IrrE N-terminal-like domain minibinder

The target was an IrrE N-terminal-like domain-containing protein from the Parcubacteria group.

Target sequence: MRKSEPHLRANVGGARNIARKLLKDAQITEVPVNLRKVLDYLKTRHDLEIWRFPFKEMDGMLVTIDGQPTIGFNPDTSWVRRRFTIAHEIGHFLMGHTCNSNENAEAEAGQFAAELLMPLAFLKVDFPNEPDLEKLSYRYIVSKEALTWHLMDCRLI

Starting binder sequence: SFALNKVFKKFGKFFTAKEVLKILRKFLKDDSEVIKIIIDVYEKLSKENKEYSQDEFVDIFVYVFRLLKENGLVEKVDTNNYHFDKKEKD

Modelled complex:
Amino acid sequence: MRKSEPHLRANVGGARNIARKLLKDAQITEVPVNLRKVLDYLKTRHDLEIWRFPFKEMDGMLVTIDGQPTIGFNPDTSWVRRRFTIAHEIGHFLMGHTCNSNENAEAEAGQFAAELLMPLAFLKVDFPNEPDLEKLSYRYIVSKEALTWHLMDCRLI
Amino acid sequence: SFALNKVFKKFGKFFTAKEVLKILRKFLKDDSEVIKIIIDVYEKLSKENKEYSQDEFVDIFVYVFRLLKENGLVEKVDTNNYHFDKKEKD
Repeated sequence: MRKSEPHLRANVGGARNIARKLLKDAQITEVPVNLRKVLDYLKTRHDLEIWRFPFKEMDGMLVTIDGQPTIGFNPDTSWVRRRFTIAHEIGHFLMGHTCNSNENAEAEAGQFAAELLMPLAFLKVDFPNEPDLEKLSYRYIVSKEALTWHLMDCRLI
Repeated sequence: SFALNKVFKKFGKFFTAKEVLKILRKFLKDDSEVIKIIIDVYEKLSKENKEYSQDEFVDIFVYVFRLLKENGLVEKVDTNNYHFDKKEKD
């Protein structure tokens, strides 16, 4: 996987492939994606910690503290928002981004999070069988907005 | 997620100690212990009598997180305190 650089364009396909590999390796076979199971798998392979930080106007951040990669997240956000935030920071971690990532790295992390939480393989079955986006967003435990953008990006709508 | 590059676009390439304080106060809770840490960092920065680059701001931001961790103002999530319930409150 190519490392993100400030002057490179976002590698959306690479980000999605990393998400799909993680889902396979963590043995995720259904939706909503069990983020606990994904994190448990990651901790068996990586020295990664996850902490509740006293954030106000920040959702989450990947930082390295004394050589320890750490995901900090805001516990005072909704479950849906926390899921996407944690998935986003996992993307930064796996793709080697830093805490001051540029817009290409942010786009990659966003695409990683979308694919992790809304895997295309499941959407290809679920969307034709339930095209109501609100009901589908509830099934995947994501926002309707995130689901809509992901469906558009994957050309299912 | 909220990334520091959005802050940098809003505030520019260099930061005074007062601007660093303002940004930290915006990002972190108004808990008295958290505020004490932010003010202690601000006082050290003020004595340097300089402006800070974006890279230096990142270093300061990480340093603040280290202090929060050392002072028990963060909570680690591990397998024992992370439940499968999707509507579970923190």

All structures and binding effects described here were computed, not measured.

Step 1. Once Phe2Asn, Glu75Trp and Lys86Leu were made, the predicted interaction stayed about as strong as in the starting design, which remained the parent. Trp75, in a binder loop, kept the backbone hydrogen bond and side-chain contact with target Arg52 but gave up the salt bridge. Leu86 lost a backbone hydrogen bond to target Trp79, while Asn2 gained one to target Glu106. These changes may have offset each other.

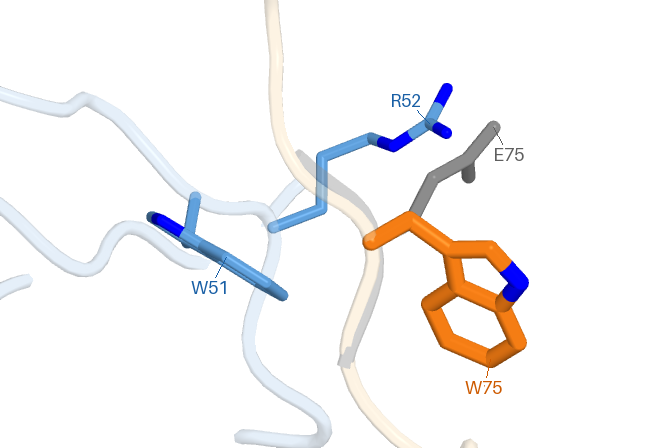
Glu75Trp beside target Trp51 and Arg52, with the old side chain gray, the new one orange and target residues blue. The close-ups each come from a single predicted structure, whose polar contacts are dashed; a bond that most other predictions lack is treated as absent in the text.

Step 2. With Val74Ala, Glu75Gln and Lys86Ser in place, the binder was predicted to bind better, and it became the parent. Ala74 still touched target Trp51 and Phe53, and binder Leu68 and Lys69 now reached Phe53 too, suggesting that the smaller side chain let helix 4 settle closer. Gln75 kept only the backbone bond to target Arg52. Ser86 hydrogen-bonded through its backbone to target Arg82 as well as Trp79. No mutation could be credited alone.

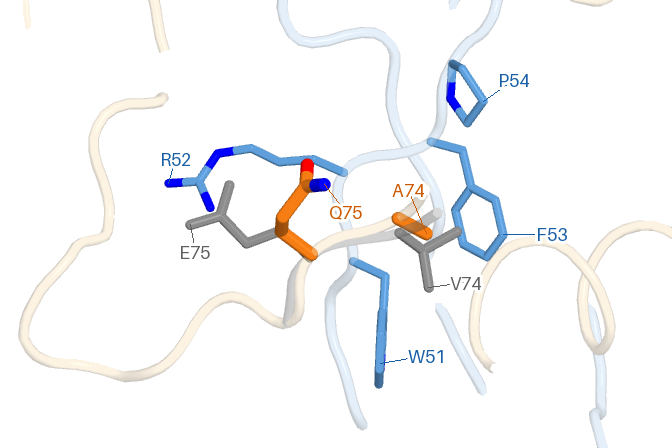
Val74Ala and Glu75Gln beside target Trp51, Arg52, Phe53 and Pro54.

Step 3. When the binder took on Phe27Leu, Tyr82Thr and Asp90Asn, its modelled engagement was preserved, and the parent stood. Leu27, in helix 2, lost contact with target Met58 but added a backbone bond to target Glu57. Thr82 gave up the tyrosine's contacts with target Leu39, Lys43 and Ile50, and Asn90 lost a salt bridge to target Arg52. New contacts from binder Thr79 to target Leu39 and Asp40 may have compensated.

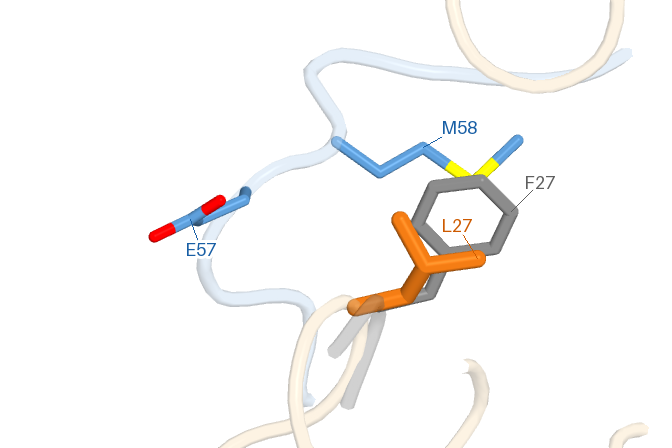
Phe27Leu beside target Glu57 and Met58.

Step 4. Relative to the parent, Leu4Ile, Ala74Ile and Lys89Leu made a poorer predicted binder and were dropped. Each new side chain gained a partner on the target: Ile4 reached Met58, Ile74 reached Pro54 and Leu89 reached Leu39. However, binder Leu68 and Lys69 left target Phe53, and binder Val62 left target Ile65. The branched isoleucine at 74 may have propped helix 4 away from the target strands.

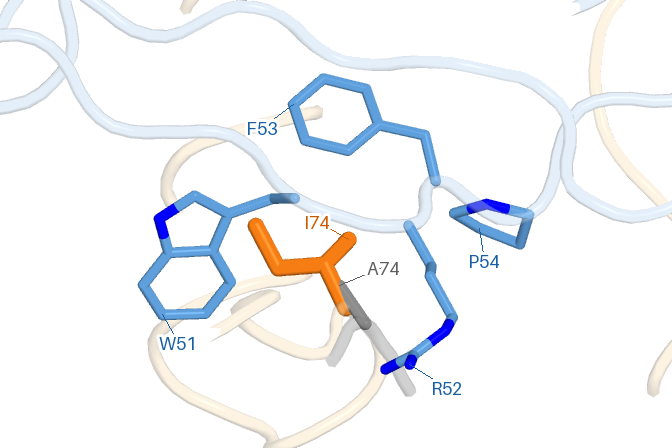
Ala74Ile beside target Trp51, Arg52, Phe53 and Pro54.

Step 5. Asp30Val, Phe65Tyr and Ser86Ala were evaluated together. This binder was predicted to bind more weakly and was set aside. Val30 could not keep the loop's salt bridge to target Lys56, and binder Arg25 also lost its hydrogen bond to that lysine. Ala86 lacked the backbone bonds to target Trp79 and Arg82. Tyr65 still met target Phe53, Phe55, Met61 and Val63, but brought a hydroxyl to a nonpolar patch. Any of these could have been costly.

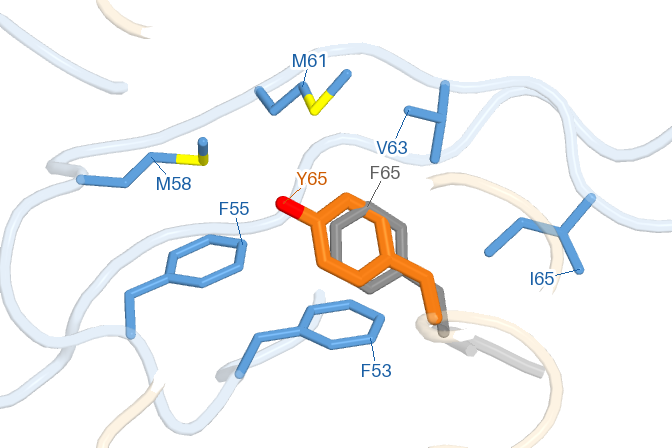
Phe65Tyr among target Phe53, Phe55, Met61 and Val63.

Step 6. For this binder, Leu4Met, Ala74Val and Glu88Asp hindered predicted binding and were not kept. Met4 touched target Met61 as leucine had, while Asp88 lost a backbone bond to target Arg82. With valine back at 74, binder Leu68 and Lys69 again separated from target Phe53. This fitted a preference for a small residue at 74, although steps 4 and 6 both also replaced binder Leu4.

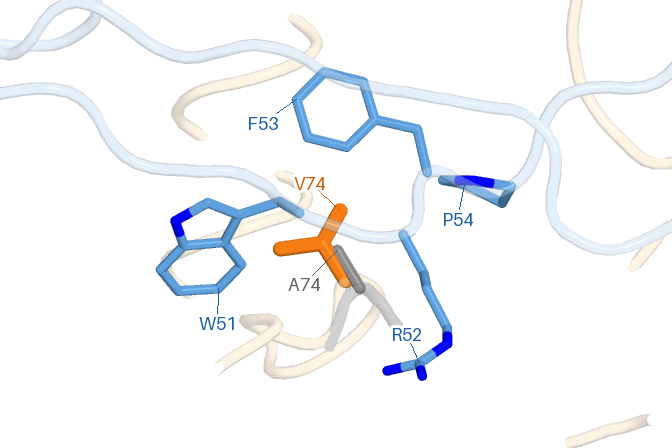
Ala74Val beside target Trp51, Arg52, Phe53 and Pro54.

Step 7. Once Lys89Gln was made, the computed interaction was essentially unchanged, and the parent was retained. Both side chains, in the binder's C-terminal tail, only grazed target Arg82. Removing a positive charge at so peripheral a position apparently mattered little.

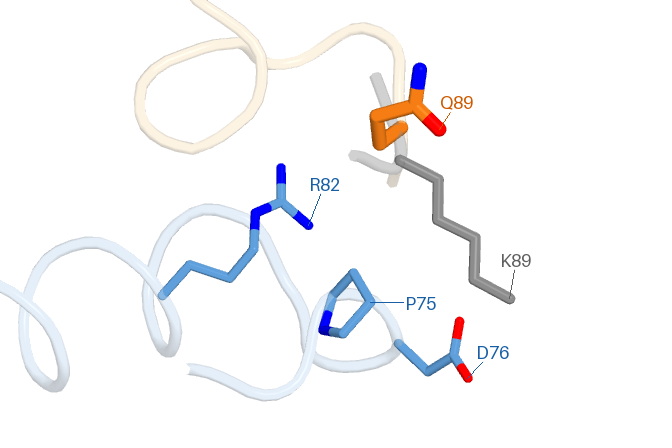
Lys89Gln near target Pro75, Asp76 and Arg82.

Step 8. With Lys9Arg, Lys69Leu and Gln75Met in place, the binder was expected to bind worse, so the parent stayed. Arg9, in helix 1, kept the positive charge but lost the salt bridge to target Glu103. Leu69 added contact with target Ile65 and Met75 lay against target Arg52, while binder Leu68 left target Phe53. The added nonpolar contact seemingly did not cover the losses, but the cause was not isolated.

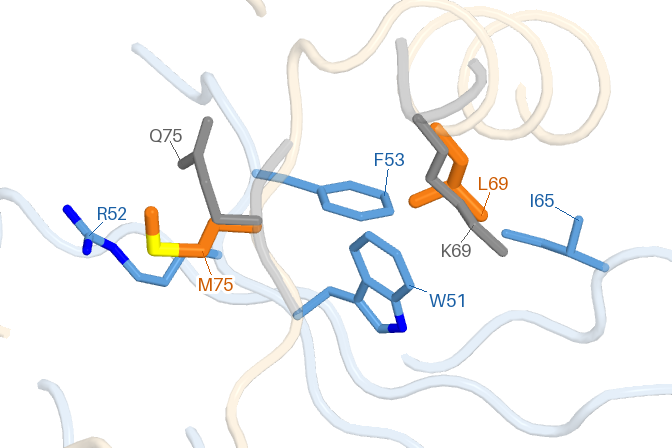
Lys69Leu and Gln75Met beside target Trp51, Arg52, Phe53 and Ile65.

Step 9. When the binder took on Leu73Val, Tyr82Trp and Ser86Trp, its predicted engagement held level, and none was carried forward. Val73 rested on target Pro54, and Trp82 kept the tyrosine's contacts apart from the hydrogen bond to target Lys43. Trp86 traded backbone bonds for a nonpolar patch of target Leu35, Leu39, Trp79 and Ile86. Looser contact with target Cys99 and Glu103 may have cancelled any benefit.

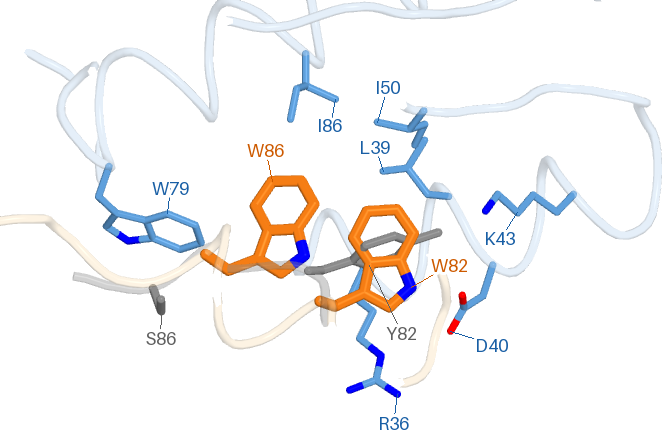
Tyr82Trp and Ser86Trp near target Arg36, Leu39, Ile50, Trp79 and Ile86.

Step 10. Relative to the parent, Phe2Tyr, Lys69Ile and Lys89Asp gave an equivalent predicted binder and were not adopted. Ile69 met target Trp51 and Phe53 as lysine had, suggesting that these rings mainly needed a hydrocarbon chain. Tyr2 kept the backbone bond to target Glu106, and Asp89 remained peripheral. Binder Leu68 left target Phe53 here too, so that loss alone could not explain the earlier declines.

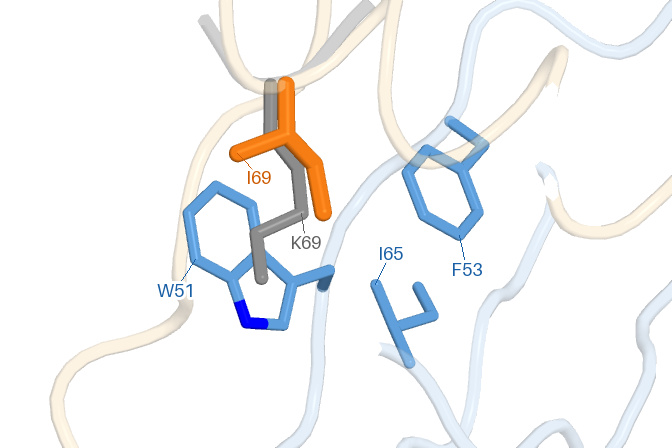
Lys69Ile beside target Trp51, Phe53 and Ile65.

Step 11. Phe27Leu, Lys69Ile and Lys87Glu were evaluated next. Modelled binding matched that of the parent, which was kept. Leu27 held both the backbone bond to target Lys56 and the contact with target Met58, so an aromatic ring seemed unnecessary. Ile69 again lay on target Trp51 and Phe53. Glu87 leaned on target Trp79 as lysine had, despite the reversed charge.

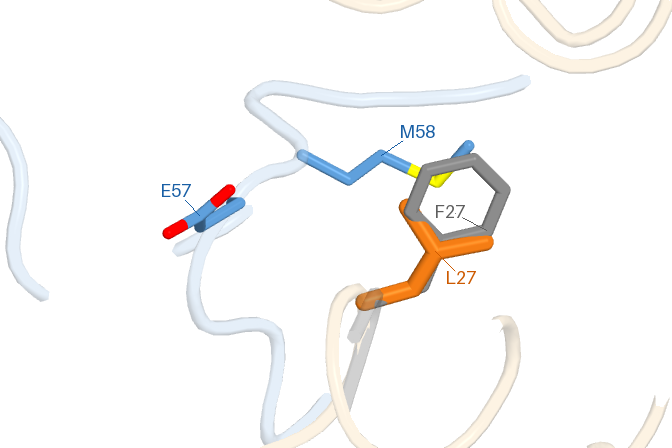
Phe27Leu next to target Glu57 and Met58.

Step 12. For this binder, Lys76Tyr, Ser86Tyr and Lys89Glu were neutral for predicted binding and were left out. Tyr76 stayed against target Glu49 and Trp51, exchanging the salt bridge to Glu49 for a hydrogen bond to target Lys43, possibly an even trade. Tyr86 lost the backbone bonds to target Trp79 and Arg82, and Glu89 had no lasting contact, suggesting that the tail contributed little.

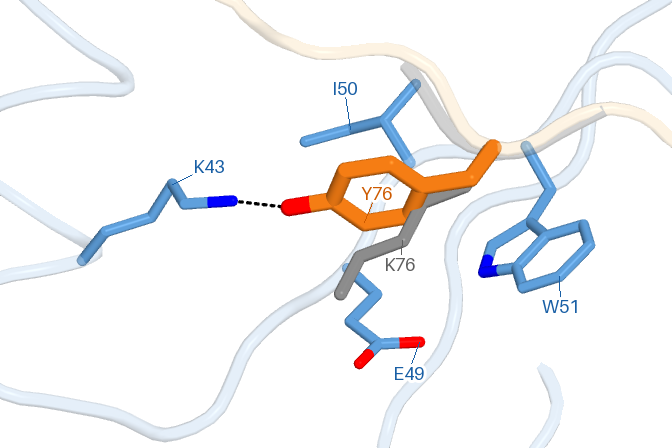
Lys76Tyr beside target Lys43, Glu49, Ile50 and Trp51.

Step 13. Once Phe2Tyr was made alone, the predicted interaction remained at the parent's level, and Phe2 was kept. The ring, at the start of helix 1, still lay against target Glu106, although the backbone hydrogen bond was gone. The added hydroxyl found no evident partner on the target.

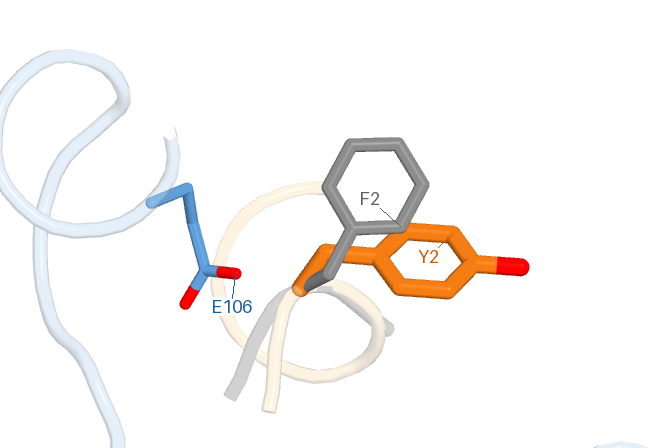
Phe2Tyr beside target Glu106.

Step 14. With Ala3Val, Asp85Phe and Asp90His in place, the binder was expected to bind about the same, and the parent stood. Val3 made no stable contact. Phe85 rested on target Trp79, replacing a hydrogen bond to target Leu35 and a salt bridge to target Arg83. His90 lost the aspartate's contacts, including its salt bridge to target Arg52. The tail's ion pairs thus appeared dispensable, perhaps because water competes for exposed charges.

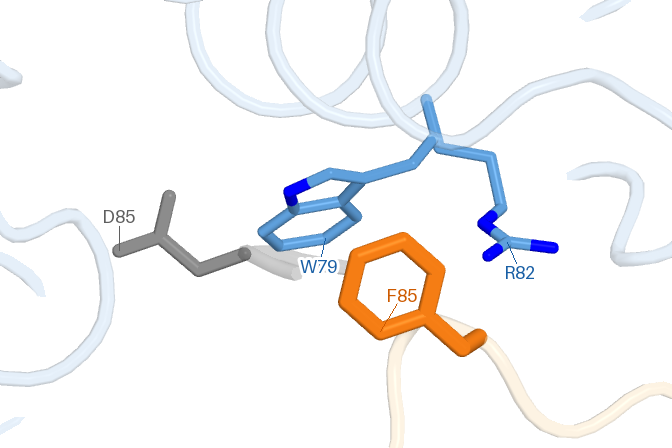
Asp85Phe near target Trp79 and Arg82, with the old binder laid onto the new pose.

Step 15. When the binder took on Phe2Tyr, Phe27Leu and Lys69Arg, its computed engagement was preserved, and the parent was unchanged. Tyr2 kept the backbone bond to target Glu106. Leu27 touched target Met58 and paired its backbone with target Lys56 and Glu57. Arg69 lay along target Trp51 and Phe53 and reached target Ile65. These conservative replacements largely reproduced the parent's interactions.

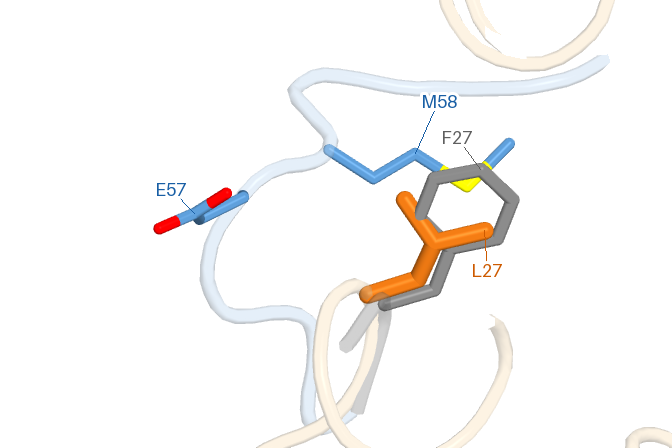
Phe27Leu alongside target Glu57 and Met58.

Step 16. Relative to the parent, Tyr82Gln made an equivalent predicted binder and was not retained. Gln82, in helix 5, only brushed target Arg36, giving up the ring's contacts with target Leu39 and Ile50 and its hydrogen bond to target Lys43. Nearby, binder Thr79, Phe84 and Asp85 picked up target Asp40, Arg36 and Trp79, respectively. This region seemed able to rearrange around quite different side chains.

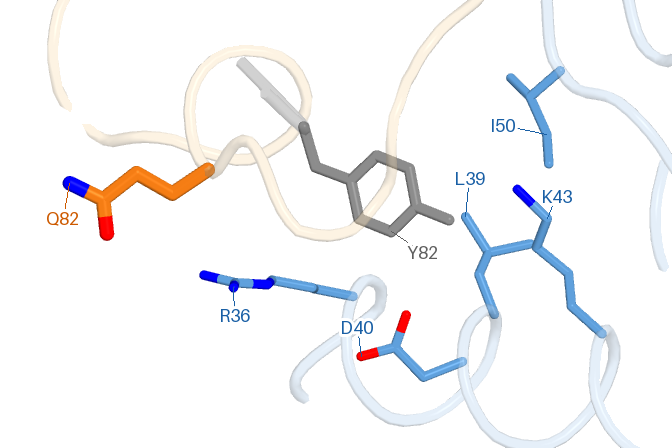
Tyr82Gln near target Arg36, Leu39, Asp40, Lys43 and Ile50.

Step 17. Phe65Met was evaluated alone. This binder was predicted to bind more strongly and became the parent. Met65, in helix 4, kept contact with target Phe53, Phe55 and Val63 but no longer touched target Met61. Binder Phe61 gained target Phe55, binder Phe27 gained target Glu57, and binder Ser1 paired its backbone with target Cys99. The slimmer, flexible side chain may have let the surrounding interface fit more closely.

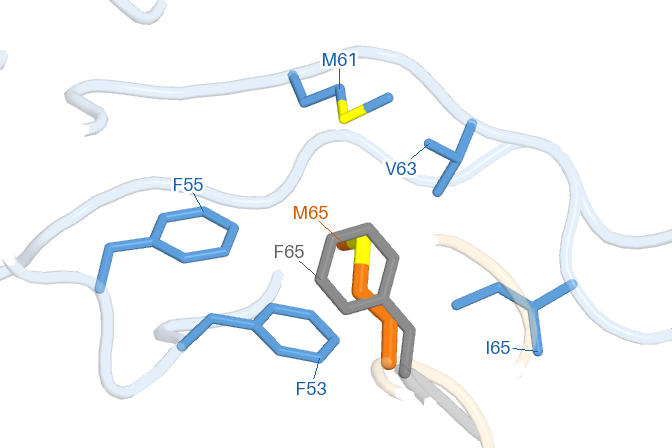
Phe65Met among target Phe53, Phe55, Met61, Val63 and Ile65.

The best design came from step 17 and carried Phe65Met, Val74Ala, Glu75Gln and Lys86Ser. Its interface was modelled with confidence, and its predicted binding was far better than that of the starting design.

Final binder sequence: SFALNKVFKKFGKFFTAKEVLKILRKFLKDDSEVIKIIIDVYEKLSKENKEYSQDEFVDIFVYVMRLLKENGLAQKVDTNNYHFDSKEKD

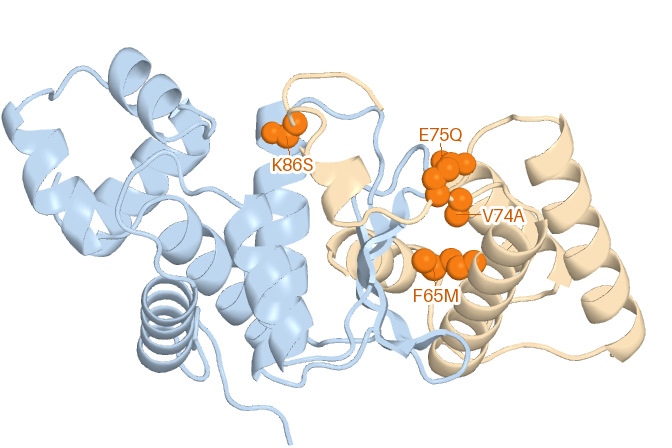
The final complex, with the target pale blue, the binder pale orange and side chains that differ from the start as orange spheres.

The predictions favored nonpolar cover over target Trp51, Phe53, Pro54, Phe55, Met58, Met61 and Val63, supplied largely by binder Leu4, Phe27, Leu28, Phe61, Met65, Leu68 and Ala74. Methionine at binder position 65 was the only gain traced to a single mutation. Alanine appeared preferable at 74, though it was never tested alone. Position 69 accepted lysine, arginine or isoleucine, and position 27 accepted phenylalanine or leucine.

Backbone pairing framed this core, joining binder residues 75 and 77 to target Arg52 and Ile50, and binder residues 27 and 29 to target Lys56 and Pro54. The models also supported keeping binder Asp30 opposite target Lys56 and, more tentatively, binder Lys9 near target Glu103.

The changes to avoid, all seen only in combinations with weaker predicted binding, were chiefly valine or isoleucine at binder position 74, tyrosine at 65, replacement of Leu4 and loss of the charge at 30. Binder positions 2 and 82 and much of the tail tolerated varied side chains, and added bulk there brought no predicted gain.